The starting design was a helical minibinder of 64 residues, modeled against a nucleotidyltransferase domain-containing protein from the Terrabacteria group. All structures and effects on binding described here were computed, and none has been tested by experiment.

Target sequence: MSSEKGKGEQVATKLPEGDLLQRILEKIVRGYAPERVILFGSYAYGEPRPESDIDLLIIKETERRPLERWVELKRLLRDRNRLIAVSPLVYTPEEVRERLAMGDMFLEEVLKSGEVLYERPSGSRQ

Starting binder sequence: QNKYYYELSKEYYEKFKRELKKNGLNFSEKETKSLFIDLYRIVKIEDESFDEALEEFIEFLKEQ

In silico complex, binder last:
Amino acid sequence: MSSEKGKGEQVATKLPEGDLLQRILEKIVRGYAPERVILFGSYAYGEPRPESDIDLLIIKETERRPLERWVELKRLLRDRNRLIAVSPLVYTPEEVRERLAMGDMFLEEVLKSGEVLYERPSGSRQ
Amino acid sequence: QNKYYYELSKEYYEKFKRELKKNGLNFSEKETKSLFIDLYRIVKIEDESFDEALEEFIEFLKEQ
């Protein structure tokens, strides 16, 4: 009976930039292991131009300082092709809860209107 | 939504540009705006002042 060798895990999402944005998302999921990745800004609800930043809210359990999280993501996403820049914003799950409790309207809009590109399956924490 | 952070913080944006120039960091206008937005968002999370965060951010950029 046939036995199929599985490929590595793939992130199945609807992405506005085809292969490039999908590759970016795969790097983040494999290399950073976030809880959730949400697309916001012009690529989610505006009219992106080729030079527009890809705005990503990344929710990740971490003890790193916000600047350190940004550095980790920028290093992970470094690419010879600089045509589209990624603008990562990393919150912990607790920070998200705290900000929403304080009435952070920016975060409310991102969570309400953004496009969830990835969410870690329930019951699995890495 | 507040996609023009540099317009709401023009003073900080001009300071950011001056610090880039002072440190010999040459970015396009587009790259400069993108980096400033990242810095501003980081500042909103951190328990540090803009000036402290700016200093650390510049040191990271110099390592590139």

The binder lay with helix 3 across the target. There, D38 hydrogen-bonded to the target's W70 and S87 and paired with its K74, while R41 formed a salt bridge with target D55. Binder L35 and I42, joined by F57 and F60 from helix 4, covered a hydrophobic patch around target L67 and W70. Beside it, the binder's acidic E46, E48 and E56 gathered around target R65.

Each mutant was made from, and compared with, the best design so far, called the parent. Substitutions always refer to the binder.

## Mutant 1: K44R, F57Y

K44R in helix 3 and F57Y in helix 4 were predicted to impair binding severely. In the parent, K44 made a backbone hydrogen bond with target R99, and F57 rested against target L67 and W70. The mutant could not be placed reliably, leaving its contacts unknown. A tyrosine hydroxyl may suit that hydrophobic patch poorly, but neither substitution was tested alone.

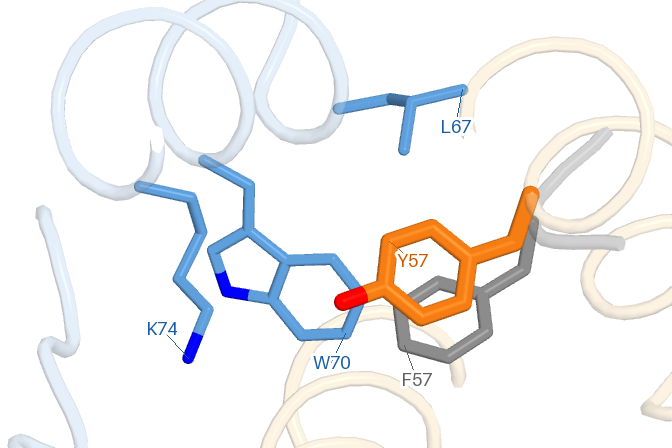
F57Y beside target L67, W70 and K74, with the old side chain in gray, the new one in orange and target residues in blue. In every panel, a dashed line is a polar contact in that particular model; the description keeps to bonds found in a majority of the models.

## Mutant 2: D38V, R41K

With D38V and R41K in helix 3, the mutant scored far below the parent, and no dependable binding arrangement emerged. Valine cannot reproduce aspartate's hydrogen bonds to target W70 and S87 or its salt bridge to K74. Lysine keeps a positive charge but lacks arginine's broad guanidinium group, which may be needed to engage target D55 and S87 together.

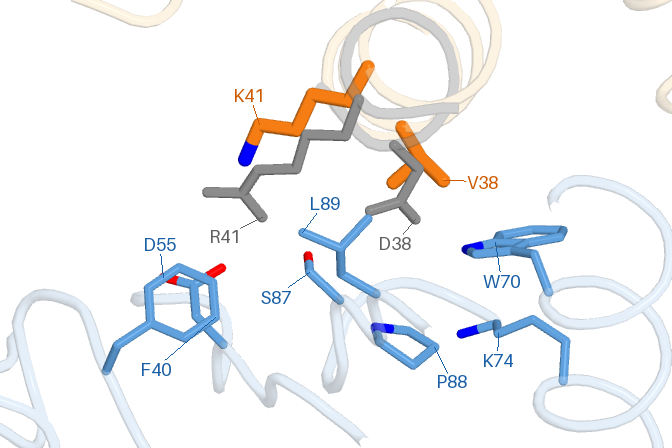
D38V and R41K among target F40, D55, W70, K74, S87 and L89.

## Mutant 3: K30R, I45A

K30R and I45A, toward opposite ends of helix 3, were expected to help, and both were carried forward. K30 had simply leaned on target E51; arginine added a hydrogen bond to that residue's backbone and a salt bridge to target D53. Alanine kept isoleucine's contacts with target P66 and Y91 but gave up L89. The gain could reflect better engagement of the acidic loop, less crowding at binder position 45, or both.

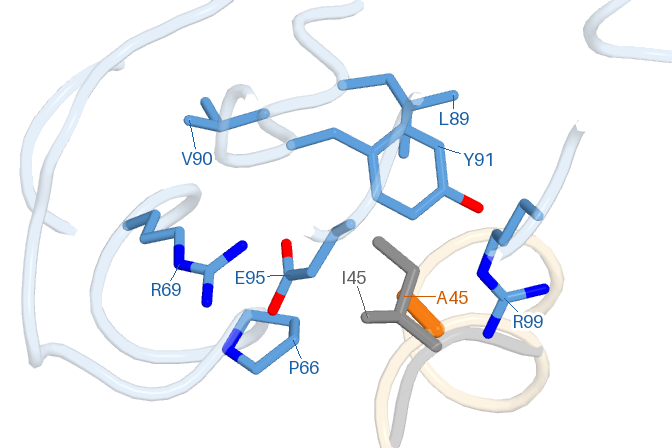
I45A near target P66, L89 and Y91.

## Mutant 4: S34Q, R41M, E56A, F60H

Combining S34Q and R41M in helix 3 with E56A and F60H in helix 4 was expected to hurt badly. The modeled complex was too uncertain to interpret, but methionine and alanine cannot maintain the parent's salt bridges to target D55 and R65. The other substitutions may have disturbed a hydrogen bond to target D53 and packing against target W70 and V71.

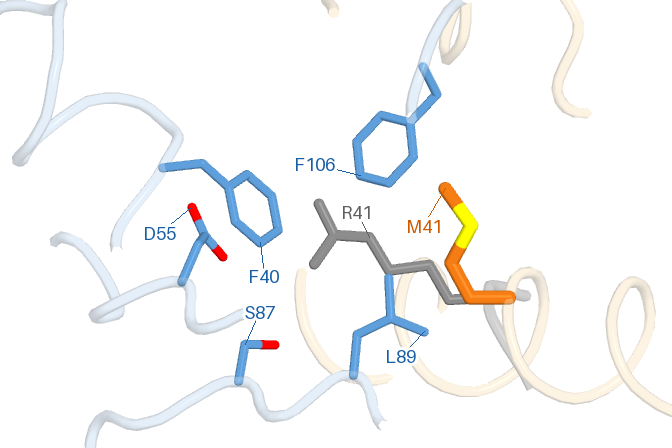
R41M beside target F40, D55, S87 and L89.

## Mutant 5: N2F, A53I

N2F in helix 1 and A53I in helix 4 were predicted to improve binding, making this mutant the parent. Neither position had held a consistent target contact, and afterward I53 only grazed target R65, while binder E48 lost its salt bridge to that arginine. These contacts do not explain the gain.

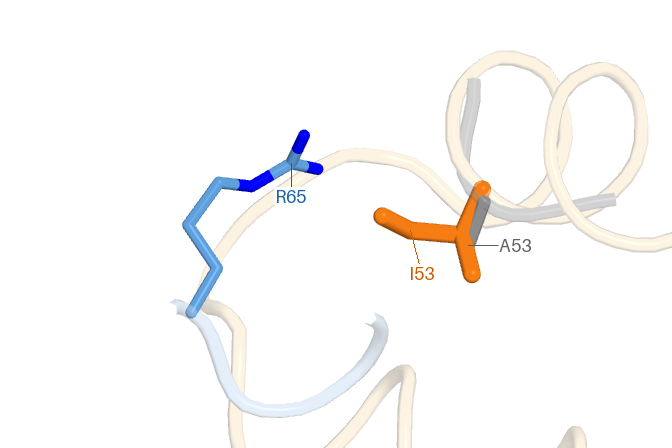
A53I next to target R65.

## Mutant 6: R30K, E31Q, K44E, F60Y

R30K, E31Q and K44E in helix 3, with F60Y in helix 4, scored about level with the parent and were not kept. Lysine preserved arginine's interactions with target E51 and D53, position 31 still had no lasting contact, and tyrosine covered target W70, V71 and R75 as phenylalanine had. Even the charge reversal at position 44 retained the backbone hydrogen bond with target R99, suggesting that this bond depended little on the side chain.

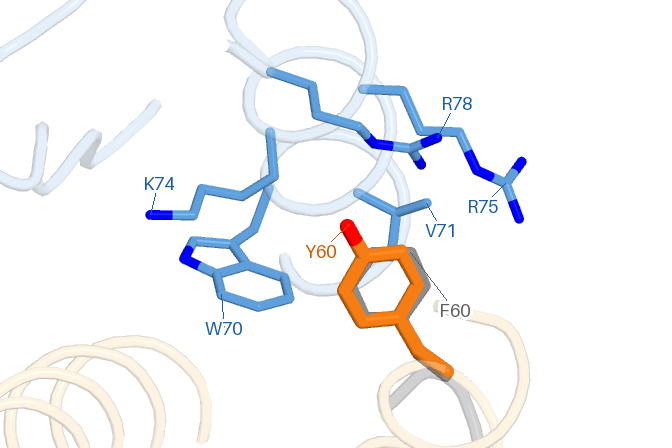
F60Y beside target W70, V71 and R75.

## Mutant 7: R30H, F60P

Predicted binding changed little with R30H and F60P, so the parent stayed. Histidine held on to target E51 but lost the salt bridge to D53. Proline touched target V71 without reaching W70 or R75, and binder D38 lost its pairing with target K74. Since proline also tends to disrupt helices, the tolerance was surprising; its location near the binder's end may have limited the cost.

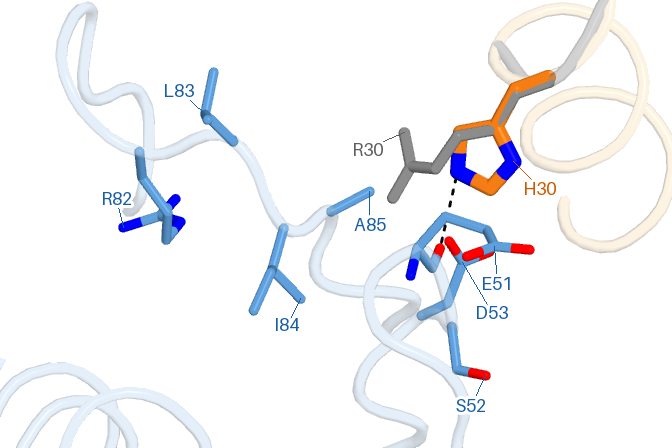
R30H near target E51, S52, D53 and L83.

## Mutant 8: Q1S, N26K, R30K, F60Y

The loop substitutions Q1S and N26K, together with R30K and F60Y, were expected to make little difference and were left behind. Neither loop position engaged the target before or after. Lysine at position 30 kept the bond to target E51's backbone but not the bridge to D53, and tyrosine stayed on target W70 and V71 while losing R75. Those two lost contacts again appeared dispensable.

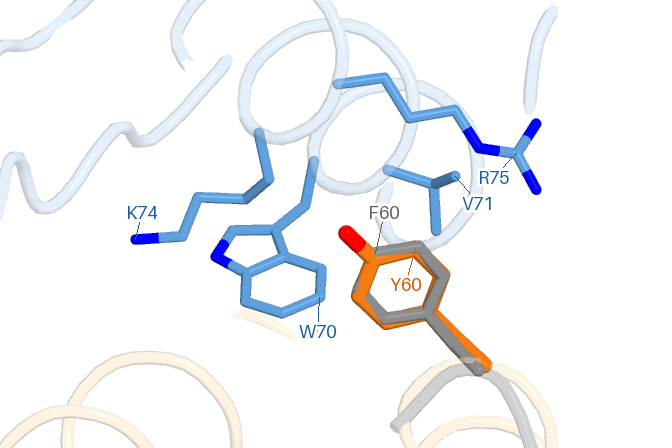
F60Y with target W70, V71, K74 and R75.

## Mutant 9: Q1S, Y12N, Y40M, F60Q

The mutant carrying Q1S, Y12N, Y40M and F60Q scored above the parent and replaced it. Binder positions 1, 12 and 40, at the N-terminus and in helices 2 and 3, had no persistent target contact in either design. Glutamine at position 60 lay against target L67 and V71, where phenylalanine had covered W70, V71 and R75. Elsewhere, binder K44 gained a salt bridge to target D104, and binder E63 lost one to target R75. The altered packing or new charge pair may have contributed, but no single substitution can be credited.

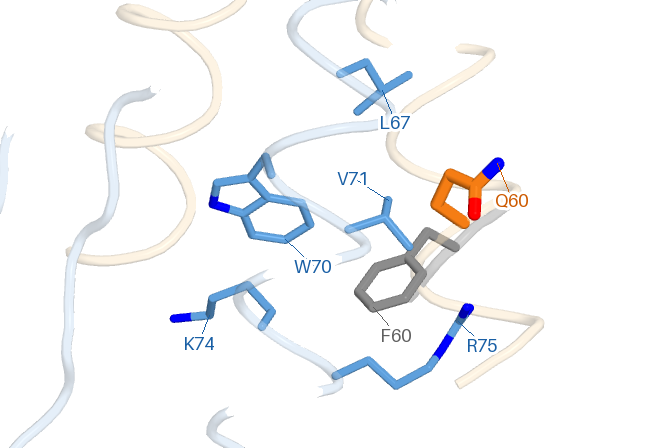
F60Q among target L67, W70, V71 and R75.

## Mutant 10: A45K, E46D, E56K, L61I

A45K and E46D in helix 3, plus E56K and L61I in helix 4, were predicted to impair binding greatly. Both glutamates had paired with target R65. The shorter aspartate lost that bridge along with contacts to target P66 and L67, while K56 brought a positive charge close to the arginine, probably replacing attraction with repulsion. K45 no longer touched target Y91, and binder K44 lost its bond with target R99. Position 61 only brushed target W70 in either form.

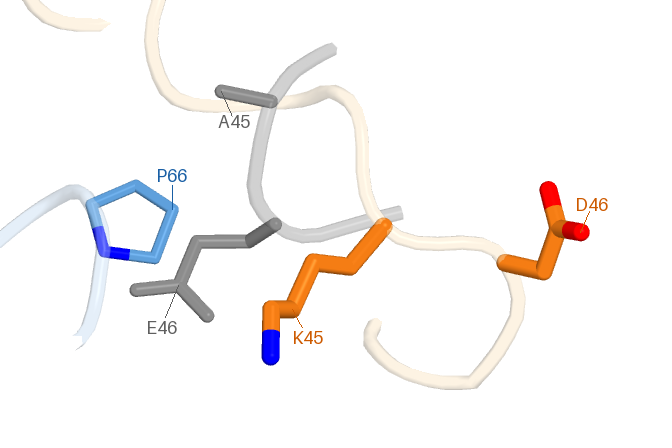
A45K and E46D near target P66, with the old binder laid onto the new pose.

## Mutant 11: S49P, E52K

S49P, in the loop before helix 4, and E52K, within that helix, left predicted binding essentially unchanged and were not adopted. Neither position had a stable target contact before or after, which probably explains why a more rigid residue and a reversed charge mattered so little.

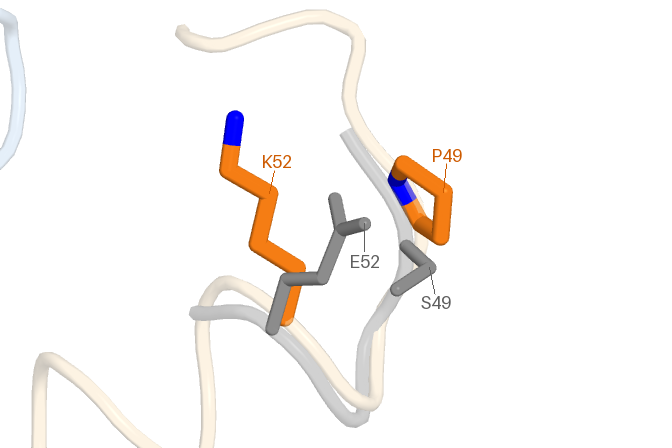
S49P and E52K, with no target residue close enough to be drawn.

## Mutant 12: L35R, E56A, Q60A, L61R

L35R in helix 3, with E56A, Q60A and L61R in helix 4, scored far below the parent. L35 had packed against target W70; arginine instead paired with target D53 and sat near the like-charged K74. A56 touched target L67 but could not bridge to R65, A60 scarcely reached target V71, and R61 lost leucine's faint contact with target W70. Binder D38 also lost its bridge to target K74, and R41 its contacts with target S87 and L89, suggesting that the disturbance spread along helix 3.

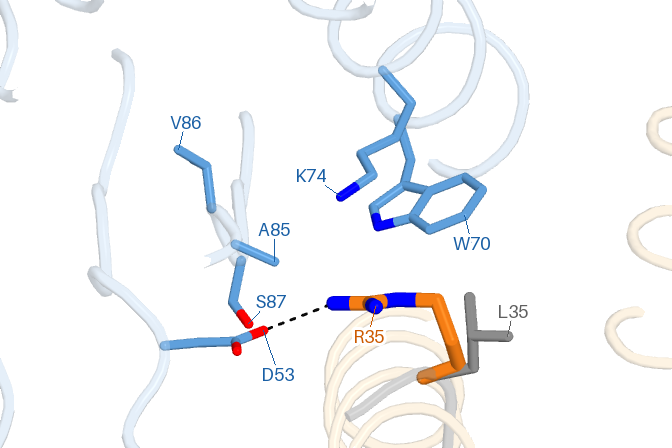
L35R among target D53, W70 and K74.

## Mutant 13: L35V, E56Y

The pair L35V and E56Y was expected to hurt substantially. Valine still met target W70, but tyrosine traded the salt bridge to target R65 for packing against L67, E68 and V71, and the binder shifted. Its F27 reached target L83, and its R30 gained hydrogen bonds to the backbone of target P50 and S52. Meanwhile, binder D38 parted from target K74, and R41 from target F40 and D55. New contacts at the edges apparently could not repay losses at the center.

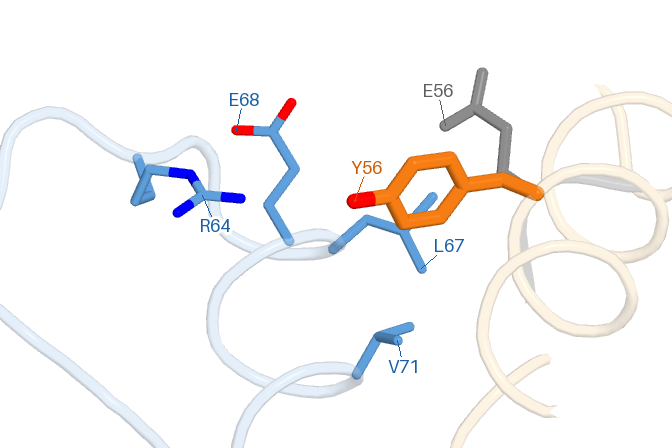
E56Y near target L67, E68 and V71, with the old binder laid onto the new pose.

## Mutant 14: R30K, K44L

R30K and K44L in helix 3 were predicted to impair binding. Lysine at position 30 still touched target E51 but lost arginine's hydrogen bonds to the backbone of target E51 and L83. Leucine retained the backbone bond with target R99 but could not pair with D104. R30K and K44E had been tolerated together in an earlier parent that lacked the L83 and D104 interactions, so losing either of these may explain the difference.

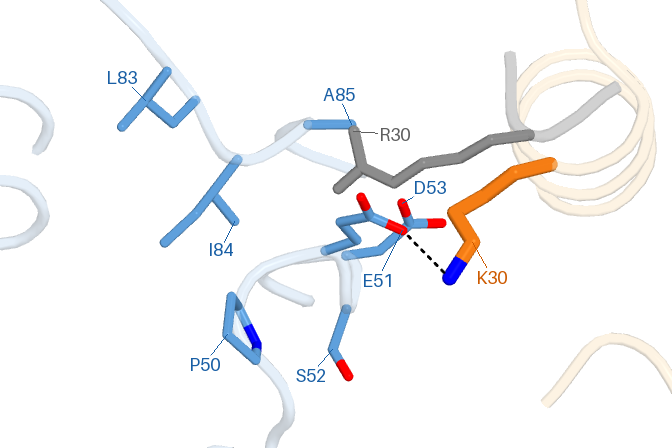
R30K beside target P50, E51, D53 and L83.

## Mutant 15: R30K, R41F, I42N, E56H

Together, R30K, R41F, I42N and E56H were expected to hurt severely. Phenylalanine nestled against target F40, S87, P88 and L89 but sacrificed arginine's salt bridge to D55 and hydrogen bond to S87. Asparagine bonded to target L67's backbone, yet placed a polar group where isoleucine had covered L67 and W70. Binder K30 lost the bonds to the target backbone, H56 the bridge to target R65, and D38 its hold on target S87. Contacts gained elsewhere, including binder K44 against target F106, seemingly could not compensate for the broken polar network.

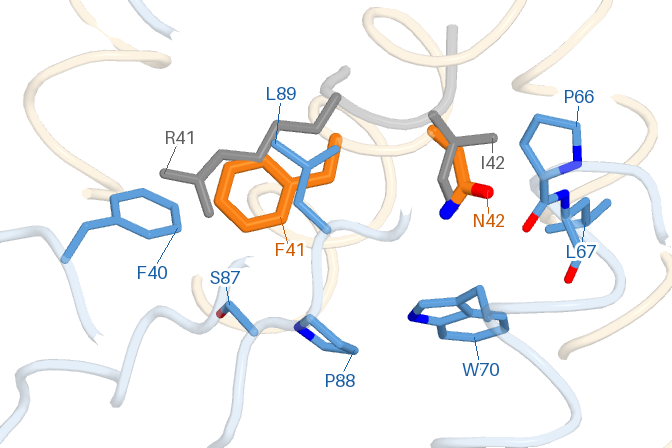
R41F and I42N among target F40, L67, W70, S87, P88 and L89.

## Mutant 16: L35E, F57R

L35E in helix 3 and F57R in helix 4 scored far below the parent. Both new side chains still touched target W70, but binder positions 57 and 60 lost target L67, and R41 lost target S87 and L89. Placing charges on this hydrophobic patch probably carried a cost for shedding water that leucine and phenylalanine had avoided.

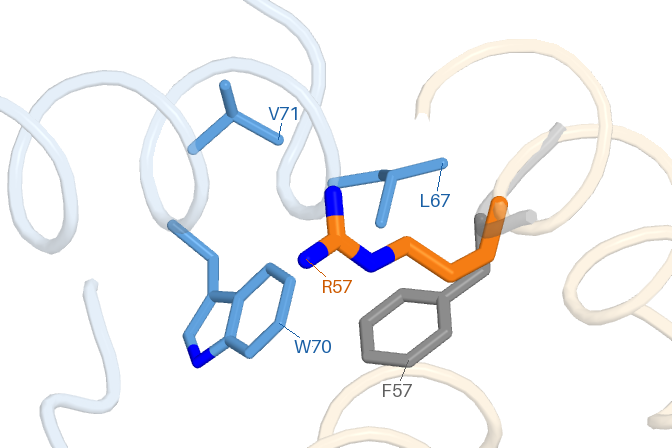
F57R beside target L67, W70 and V71.

## The resulting design

Mutant 9 was the best design overall and was predicted to bind far better than the start, with a confidently modeled interface. It carried Q1S, N2F, Y12N, K30R, Y40M, I45A, A53I and F60Q.

Final binder sequence: SFKYYYELSKENYEKFKRELKKNGLNFSERETKSLFIDLMRIVKAEDESFDEILEEFIEQLKEQ

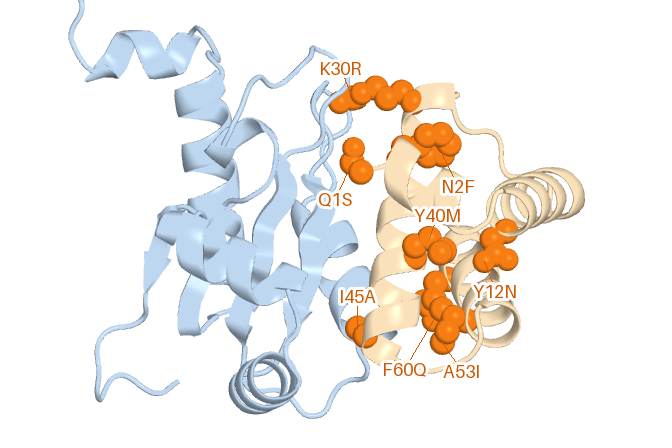
The whole final complex, with the target in pale blue, the binder in pale orange and side chains that differ from the start as orange spheres.

## What this target wants

The predictions favored a polar center on helix 3, with binder D38 bonded to target W70 and S87, and R41 to target D55 and S87. Beside it, they favored hydrophobic side chains, binder L35, I42 and F57, over the patch formed by target L67 and W70, and glutamates at binder positions 46 and 56 facing target R65. The best design also had arginine at position 30 for the target's loop backbones, lysine at 44 for target D104, and a small alanine at 45. Binder position 60 accepted varied side chains, and positions 49 and 52 tolerated change away from the interface.

The predictions disfavored mutants that replaced binder D38 or R41, put charged or polar groups at positions 35, 42 or 57, or removed the acidic partners of target R65. Because substitutions always came in groups, these preferences are inferences from combinations rather than isolated effects.